Client: The target is the SbtR-like C-terminal domain-containing transcriptional regulator of Nonomuraea maritima.

Target sequence: MTPAAASSAAACAPRPTREDLVEEVHREEVEQLCRAAADIGDLPPWEALAAWLRRFVDYIGAKLAYSDALNRTTDSFQAHRKAMRDAGGPLLERAQRAGVANPEPSIDDLLRMFAGISTVEYVDDAQRERVLRLALAGLRASPVDR

Starting binder: DDDDDEDLFRPYRGELEWALERLREAERALDEAERDPDASAATKARARRVVRFFRKLVLAFMRILRRIRRRLR

Co-folded model of the target and the binder:
């Protein structure tokens, strides 16, 4: 994502509001997350899924941080849910087909679970990492069993 | 009469000043977090993300003002 993309869309509107530009910058963050699949795409199936989920957690954390600074509710995840499913869904499906991810969850299940991990307050960064590793371990599967 | 363009320029200058103040607040919070030995890596990362967001917002307002200024020439 580039500053030009955010500026062009909002700046072309006849009279963009503060709210329009805030949403445009939000959209840039979403687009970066969605495009991350290309940067991750050469990784093996499990590593690609795990890397993307870590980026998703970071995206939610960023959205919460700047939404707090704007004194706004954080409803933009719902507005971009289809884009998140479209980006993460194929990574999950690929990992499930390869037998390296649990076949039960849908992409919606994972987005809800990992968004929750991002919103919880932690004692320190080590605790957050342990919780995230535990969640990823619970998602991971052996190809022999699937 | 150029009232429509002048009407847009002044309010957007105000929006840029608002965004710059938000950016300054975010930069102060980042400085505080980076100097705090008890601040977690997650706290510092959050502060950096807020700074990045407001920088993008400031840039967006600057582009609008430059576009309006070109029309006023």

Consultant: All the structures and outcomes here are computed predictions, not measurements.

Client: Binder Phe54 packs against target Ala69 and Leu70. Does F54Q improve binding, or is it a liability?

Consultant: It's predicted to be a major liability, leaving no reliable bound pose. A polar amide is probably a poor substitute for an aromatic ring on this nonpolar patch.

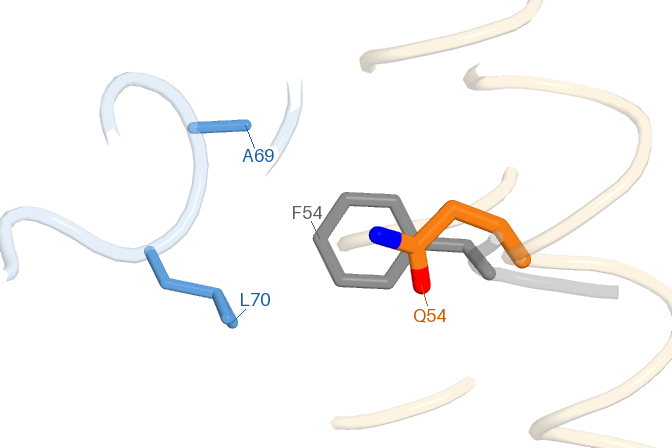
F54Q overlaid on the earlier pose near target Ala69 and Leu70, with the old side chain gray, the new one orange and target residues blue. Only one of the repeated predictions is pictured each time, with dashes for its possible hydrogen bonds; the description keeps to bonds found in a majority of the models.

Client: Rank F53L, L57I and L59M together against the incumbent, still the starting design. Binder Phe53 contacts target Val22, Val25, His26, Tyr66 and Leu70; Leu57 contacts target Leu21 and Val22; Leu59 has no stable partner.

Consultant: The incumbent is predicted to bind far more strongly. The pose shifts, with Leu53 meeting target Val25, Glu29 and Tyr66, Ile57 only Val25, and Met59 nothing consistently. Shape seems to matter as well as hydrophobicity, though no substitution is isolated.

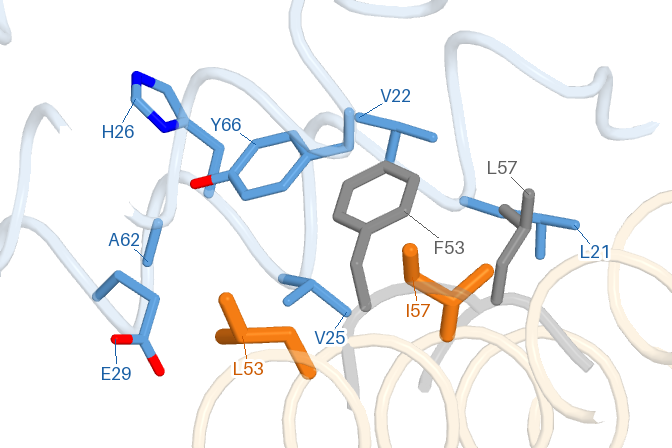
F53L and L57I near target Leu21, Val22, Val25, His26 and Tyr66.

Client: Binder Arg46 rests on target Ala65, and Ala60 and Phe61 on target Leu21. Is my colleague right that R46W with A60F and F61M binds more poorly?

Consultant: Yes, far more poorly in the prediction, with no convincing complex. The bulky new rings may crowd the interface, but the blame can't be divided.

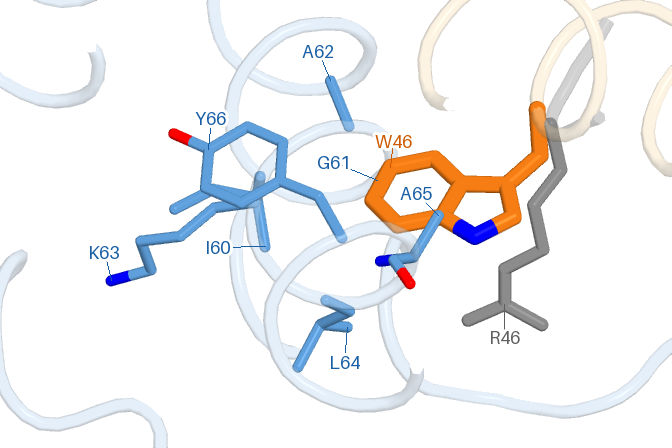
R46W overlaid on the earlier pose near target Gly61, Ala62 and Ala65.

Client: State whether F61P alone, replacing that ring on target Leu21, is favourable or unfavourable.

Consultant: Neither; it looks neutral in the model, and the incumbent stays. Pro61 still touches Leu21. The pose shifts, bringing binder Tyr12 and Glu15 onto Leu21 too, while Glu15 loses its salt bridge to target Arg18. Proline usually disrupts helices, so this rearranged packing may be compensating.

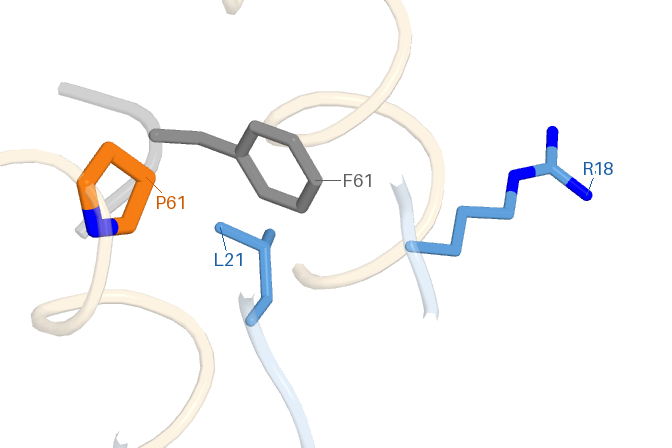
F61P beside target Arg18 and Leu21.

Client: Binder Asp4 has no lasting contact, Glu15 pairs with target Arg18, and Leu57 lies on target Leu21 and Val22. Statement: D4G, E15D and L57H together would impair recognition. True?

Consultant: True, predicted recognition is severely impaired, and no dependable pose emerges. A polar histidine against those aliphatic side chains is a plausible cause, though it isn't tested alone.

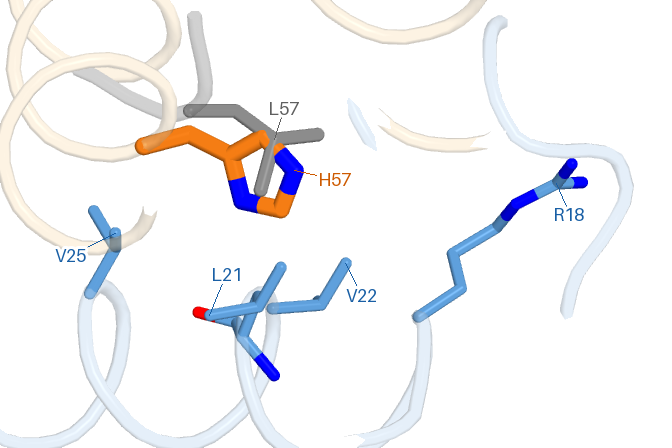
L57H near target Leu21, Val22 and Val25.

Client: What happens to binding with L8F, L59N and I64R? Binder Leu8 touches target Arg15, Leu59 has no regular contact, and Ile64 packs against target Pro16 and Leu21.

Consultant: It is expected to go down. Phe8 only grazes target Ala13, and Asn59 finds no partner. Arg64 keeps Pro16 and forms a salt bridge with target Glu24, but leaves Leu21. The new charge pair may not repay the lost packing.

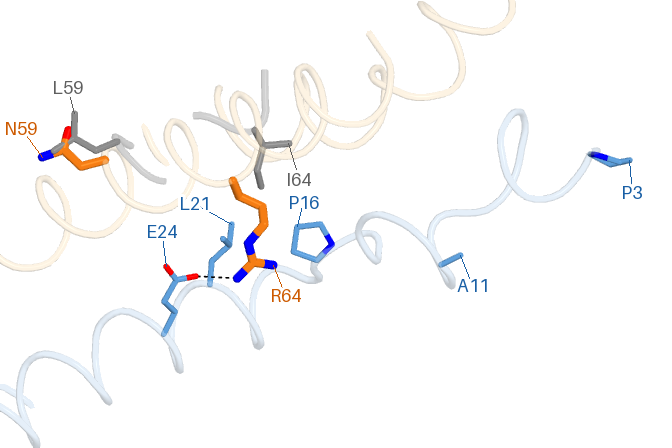
I64R and L59N with target Pro16, Leu21 and Glu24.

Client: Binder Val50 sits against target Ala65. Does V50S help binding or hurt it?

Consultant: It is predicted to hurt badly. Ser50 hardly reaches Ala65, and binder Trp18 loses target Leu70. Serine may simply be too small here, having neither of valine's methyl groups.

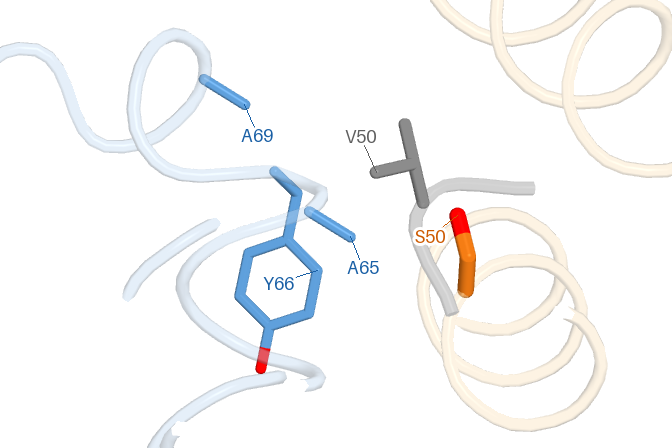
V50S near target Ala65, Tyr66 and Ala69.

Client: Rank V50L, L57A and R67M together against the incumbent. Binder Val50 meets target Ala65, Leu57 meets target Leu21 and Val22, and Arg67 hydrogen-bonds to the backbone of target Ala11.

Consultant: The incumbent appears far stronger, and the variant has no trustworthy pose. Alanine probably leaves a gap at 57, leucine may be too long at 50, and methionine can't donate arginine's hydrogen bond. Any of these could contribute.

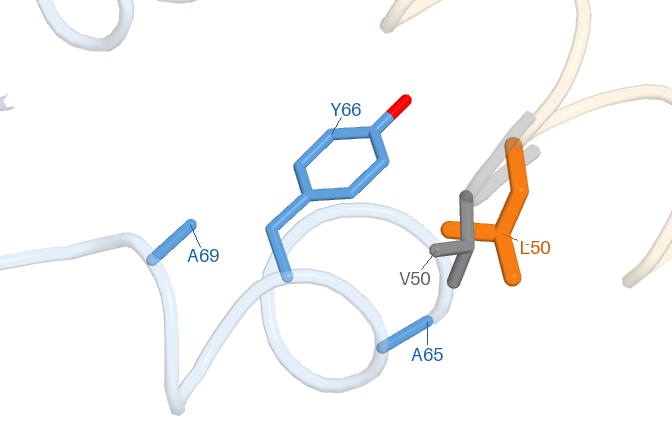
V50L near target Ala65, Tyr66 and Ala69.

Client: My colleague thinks V50P, again at the contact with target Ala65, binds more poorly. Is that so?

Consultant: Yes, the modelled loss is large. Pro50 merely brushes Ala65, and as the pose shifts, binder Arg49 loses packing on target Asp58, and binder Phe53 on target Leu70. Proline lacks a backbone NH and probably distorts this part of the second helix.

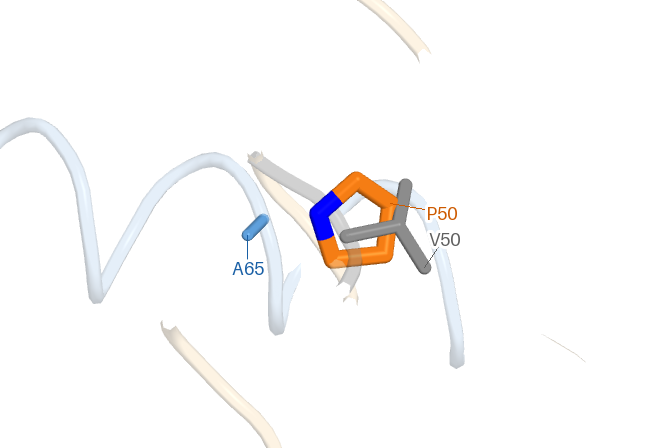
V50P near target Ala65, with the old binder overlaid on the new pose.

Client: Binder Ala42 only skims target Asp125. Is A42S favourable or unfavourable?

Consultant: Favourable, by prediction, and this design becomes the incumbent. Ser42 hydrogen-bonds to target Asp58. Binder Thr43 also gains a hydrogen bond to target Arg128, and binder Arg46 packs against Asp58. A small hydroxyl seems to anchor this end of the helix on a charged surface.

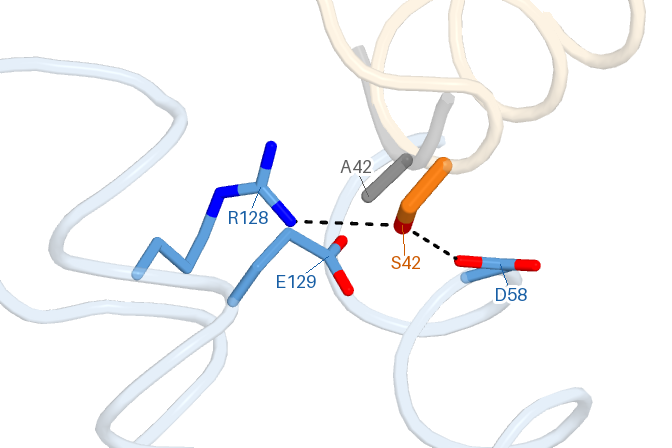
A42S near target Asp58, Arg128 and Glu129, with the old binder overlaid on the new pose.

Client: Binder Glu15 pairs with target Arg18, Ala60 touches target Leu21, and Arg71 has no settled partner. Would E15D, A60K and R71E together impair recognition?

Consultant: No, predicted recognition improves, and all three carry forward. Asp15 keeps the Arg18 salt bridge. Lys60 lies along target Leu21, Glu24 and Val25, pairing with Glu24 and Glu28, while Glu71 pairs with target Arg15. Better charge matching is the likely reason, though the credit is shared. E15D also appeared alongside D4G and L57H, which now look likelier causes of that loss.

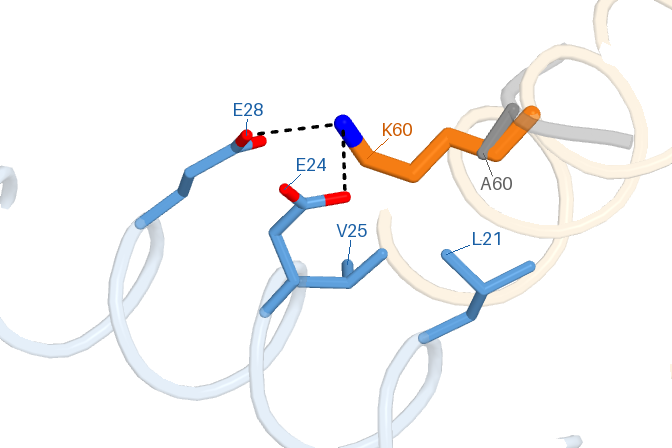
A60K among target Leu21, Glu24, Val25 and Glu28.

Client: What happens with L8E, D38K and R46Q? Binder Leu8 now just grazes target Arg15, and Asp38 target Asp125. Arg46 packs against target Asp58, Gly61 and Arg128, close to the last one's positive charge.

Consultant: Binding is expected to stay put, so the incumbent remains. Glu8 makes no lasting contact and Lys38 still only grazes Asp125. Gln46 retains Asp58 and Gly61, while binder Ser42 gains a hydrogen bond to Arg128. Glutamine seems long enough to preserve the useful packing.

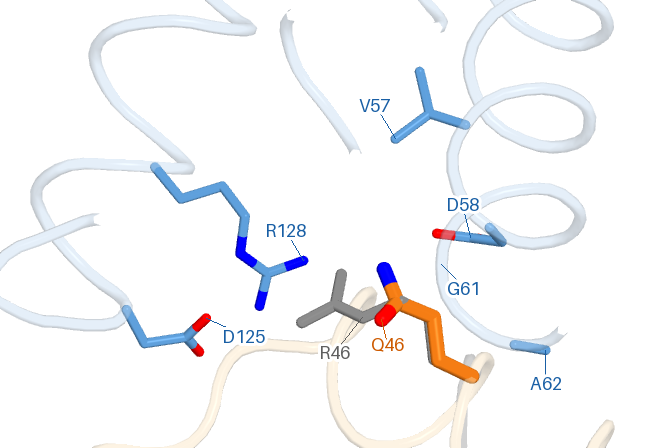
R46Q near target Asp58, Gly61 and Arg128.

Client: Binder Tyr12 touches target Arg15 and hydrogen-bonds to the backbone of target Pro16. Thr43 hydrogen-bonds to target Asp125, and Arg46 lies against target Asp58, Gly61 and Arg128. Do Y12Q, T43A and R46A together improve binding, or are they a liability?

Consultant: They're a serious liability in the model. Gln12 keeps Arg15 but loses the backbone bond, and neither alanine holds a contact. Binder Ser40 also lets go of target Asp125 and Glu129. Weakening both ends of the interface at once probably explains the drop.

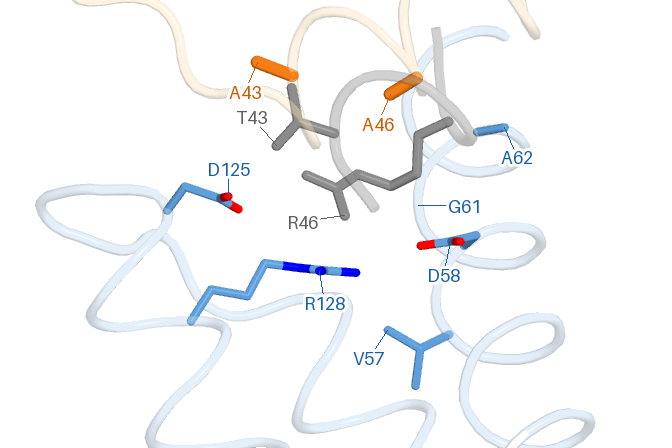
R46A and T43A near target Asp58, Gly61, Asp125 and Arg128.

Client: Rank W18I, R46D and F53S together against the incumbent. Binder Trp18 covers target Arg18, Val22 and Ala69; Phe53 covers target Val22, Val25, His26 and Tyr66; Arg46 has the same partners as before.

Consultant: The incumbent is predicted to be much stronger, with no credible pose for the variant. Removing both central rings likely hollows out the interface, and Asp46 could be repelled by target Asp58. Their separate effects are unknown.

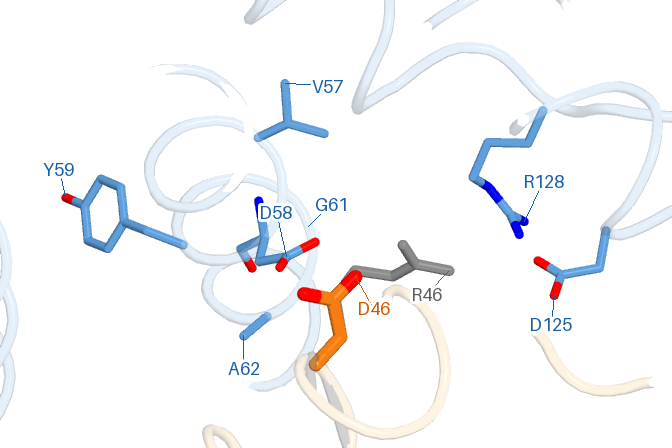
R46D overlaid on the earlier pose near target Asp58, Gly61, Asp125 and Arg128.

Client: Binder Pro11 has no steady partner. Arg49 pairs with target Glu29 and packs against target Asp58 and Ala62, while Val50 touches target Ala62 and Ala65. Does P11D with R49L and V50T bind more poorly, as my colleague thinks?

Consultant: No, it is predicted to bind more strongly and becomes the incumbent. Asp11 stays clear of the target, Leu49 keeps the packing without the salt bridge, and Thr50 touches both alanines only lightly. Elsewhere, binder Leu8, Tyr12 and Phe54 gain packing on target Arg15, Pro16 and Ala65, respectively. The substituted residues' own contacts don't explain the gain. Threonine, unlike serine, preserves valine's branched shape, which may be why it is tolerated.

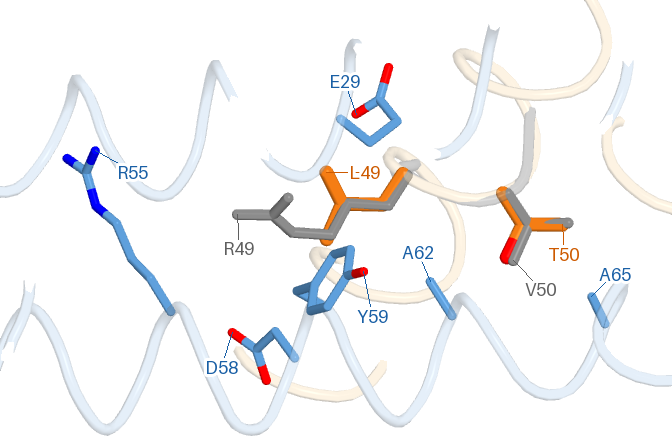
R49L and V50T near target Glu29, Asp58, Ala62 and Ala65.

Client: Binder Arg52 and Lys56 both pair with target Glu29. Arg52 also hydrogen-bonds to target Gln32, Lys56 touches target Val25, and Leu57 rests on target Leu21, Val22 and Val25. State whether R52I with K56M and L57F is favourable or unfavourable.

Consultant: Strongly unfavourable, as computed. Ile52 loses contact, and Met56 touches Val25 and Glu29 without a charge to offer. Phe57 moves from Val25 toward target Arg18, and binder Trp18 loses target Val22 and Ala69. Lost salt bridges and disturbed packing may both matter.

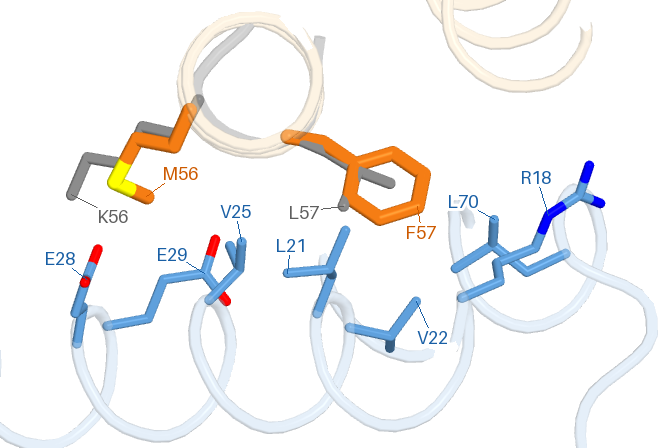
L57F and K56M near target Arg18, Leu21, Val22, Val25 and Glu29.

Client: Binder Tyr12 packs against target Pro16 and hydrogen-bonds to its backbone, Leu57 has the same aliphatic partners, and Arg67 now has no stable contact. Statement: Y12F, L57F and R67N together would impair recognition. True?

Consultant: True, and the predicted loss is large. Phe12 touches target Pro16 and Thr17 but has no hydroxyl for the hydrogen bond, and Asn67 remains unengaged. Phe57 trades target Val25 for Leu70, while binder Trp18 loses target Arg18 and Val22. Both Phe57 designs pull Trp18 off Val22, which suggests crowding, though neither isolates L57F.

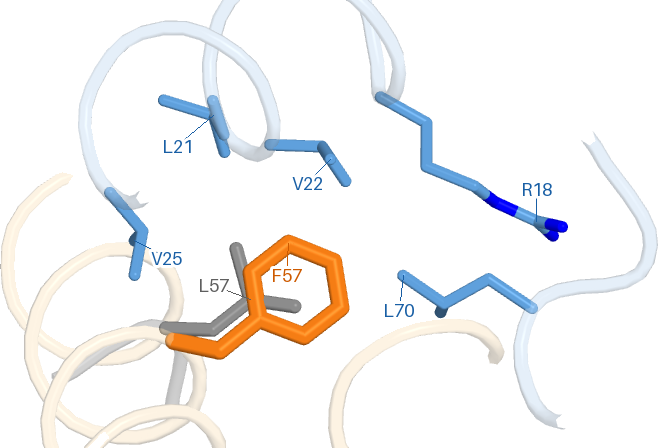
L57F among target Arg18, Leu21, Val22, Val25 and Leu70.

Client: Binder Leu8 packs against target Arg15. What happens to binding with L8E alone?

Consultant: It likely stays put, according to the model, and the incumbent is kept. Glu8 only brushes Arg15 and forms no salt bridge, so this position seems peripheral.

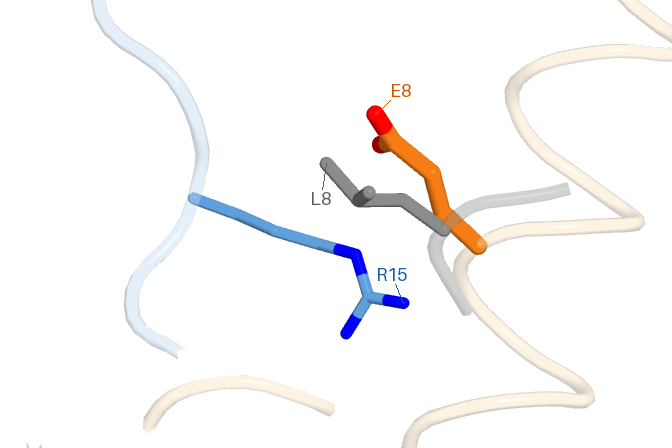
L8E beside target Arg15.

Client: Which design is best overall, and what does this target want?

Consultant: The best carries P11D, E15D, A42S, R49L, V50T, A60K and R71E. It is predicted to bind far better than the starting design, with a confidently modelled interface.

Final binder: DDDDDEDLFRDYRGDLEWALERLREAERALDEAERDPDASASTKARARLTVRFFRKLVLKFMRILRRIRRELR

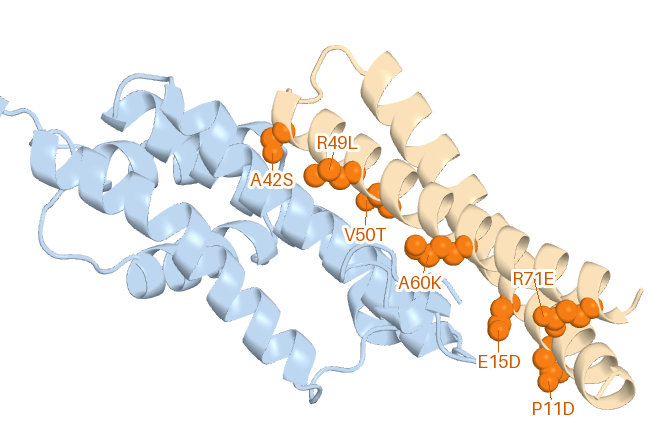
The final complex, with the target pale blue, the binder pale orange and side chains that differ from the start as orange spheres.

Consultant: The predictions favor a closely fitted hydrophobic centre: binder Trp18, Phe53, Phe54 and Leu57 over target Leu21, Val22, Val25, Ala65, Tyr66 and Ala69. They favor keeping those rings, leucine at 57, and a compact branched valine or threonine at 50.

Around that centre, they favor matched charges, with binder Arg52 and Lys56 facing target Glu29, Lys60 facing target Glu24 and Glu28, and an acid at 15 facing target Arg18. At the ends, they favor hydroxyls: binder Tyr12 for the backbone of target Pro16, Ser42 for target Asp58, and Ser40 and Thr43 for target Asp125. Binder position 46 suits arginine or glutamine, 49 accepts leucine, and 8 and 61 show some tolerance.

The clearest things to avoid in the binder are glutamine at 54 and serine or proline at 50. Shrinking the other central rings, reshaping Leu57 and stripping the polar anchors also look costly, though that evidence comes from combined substitutions.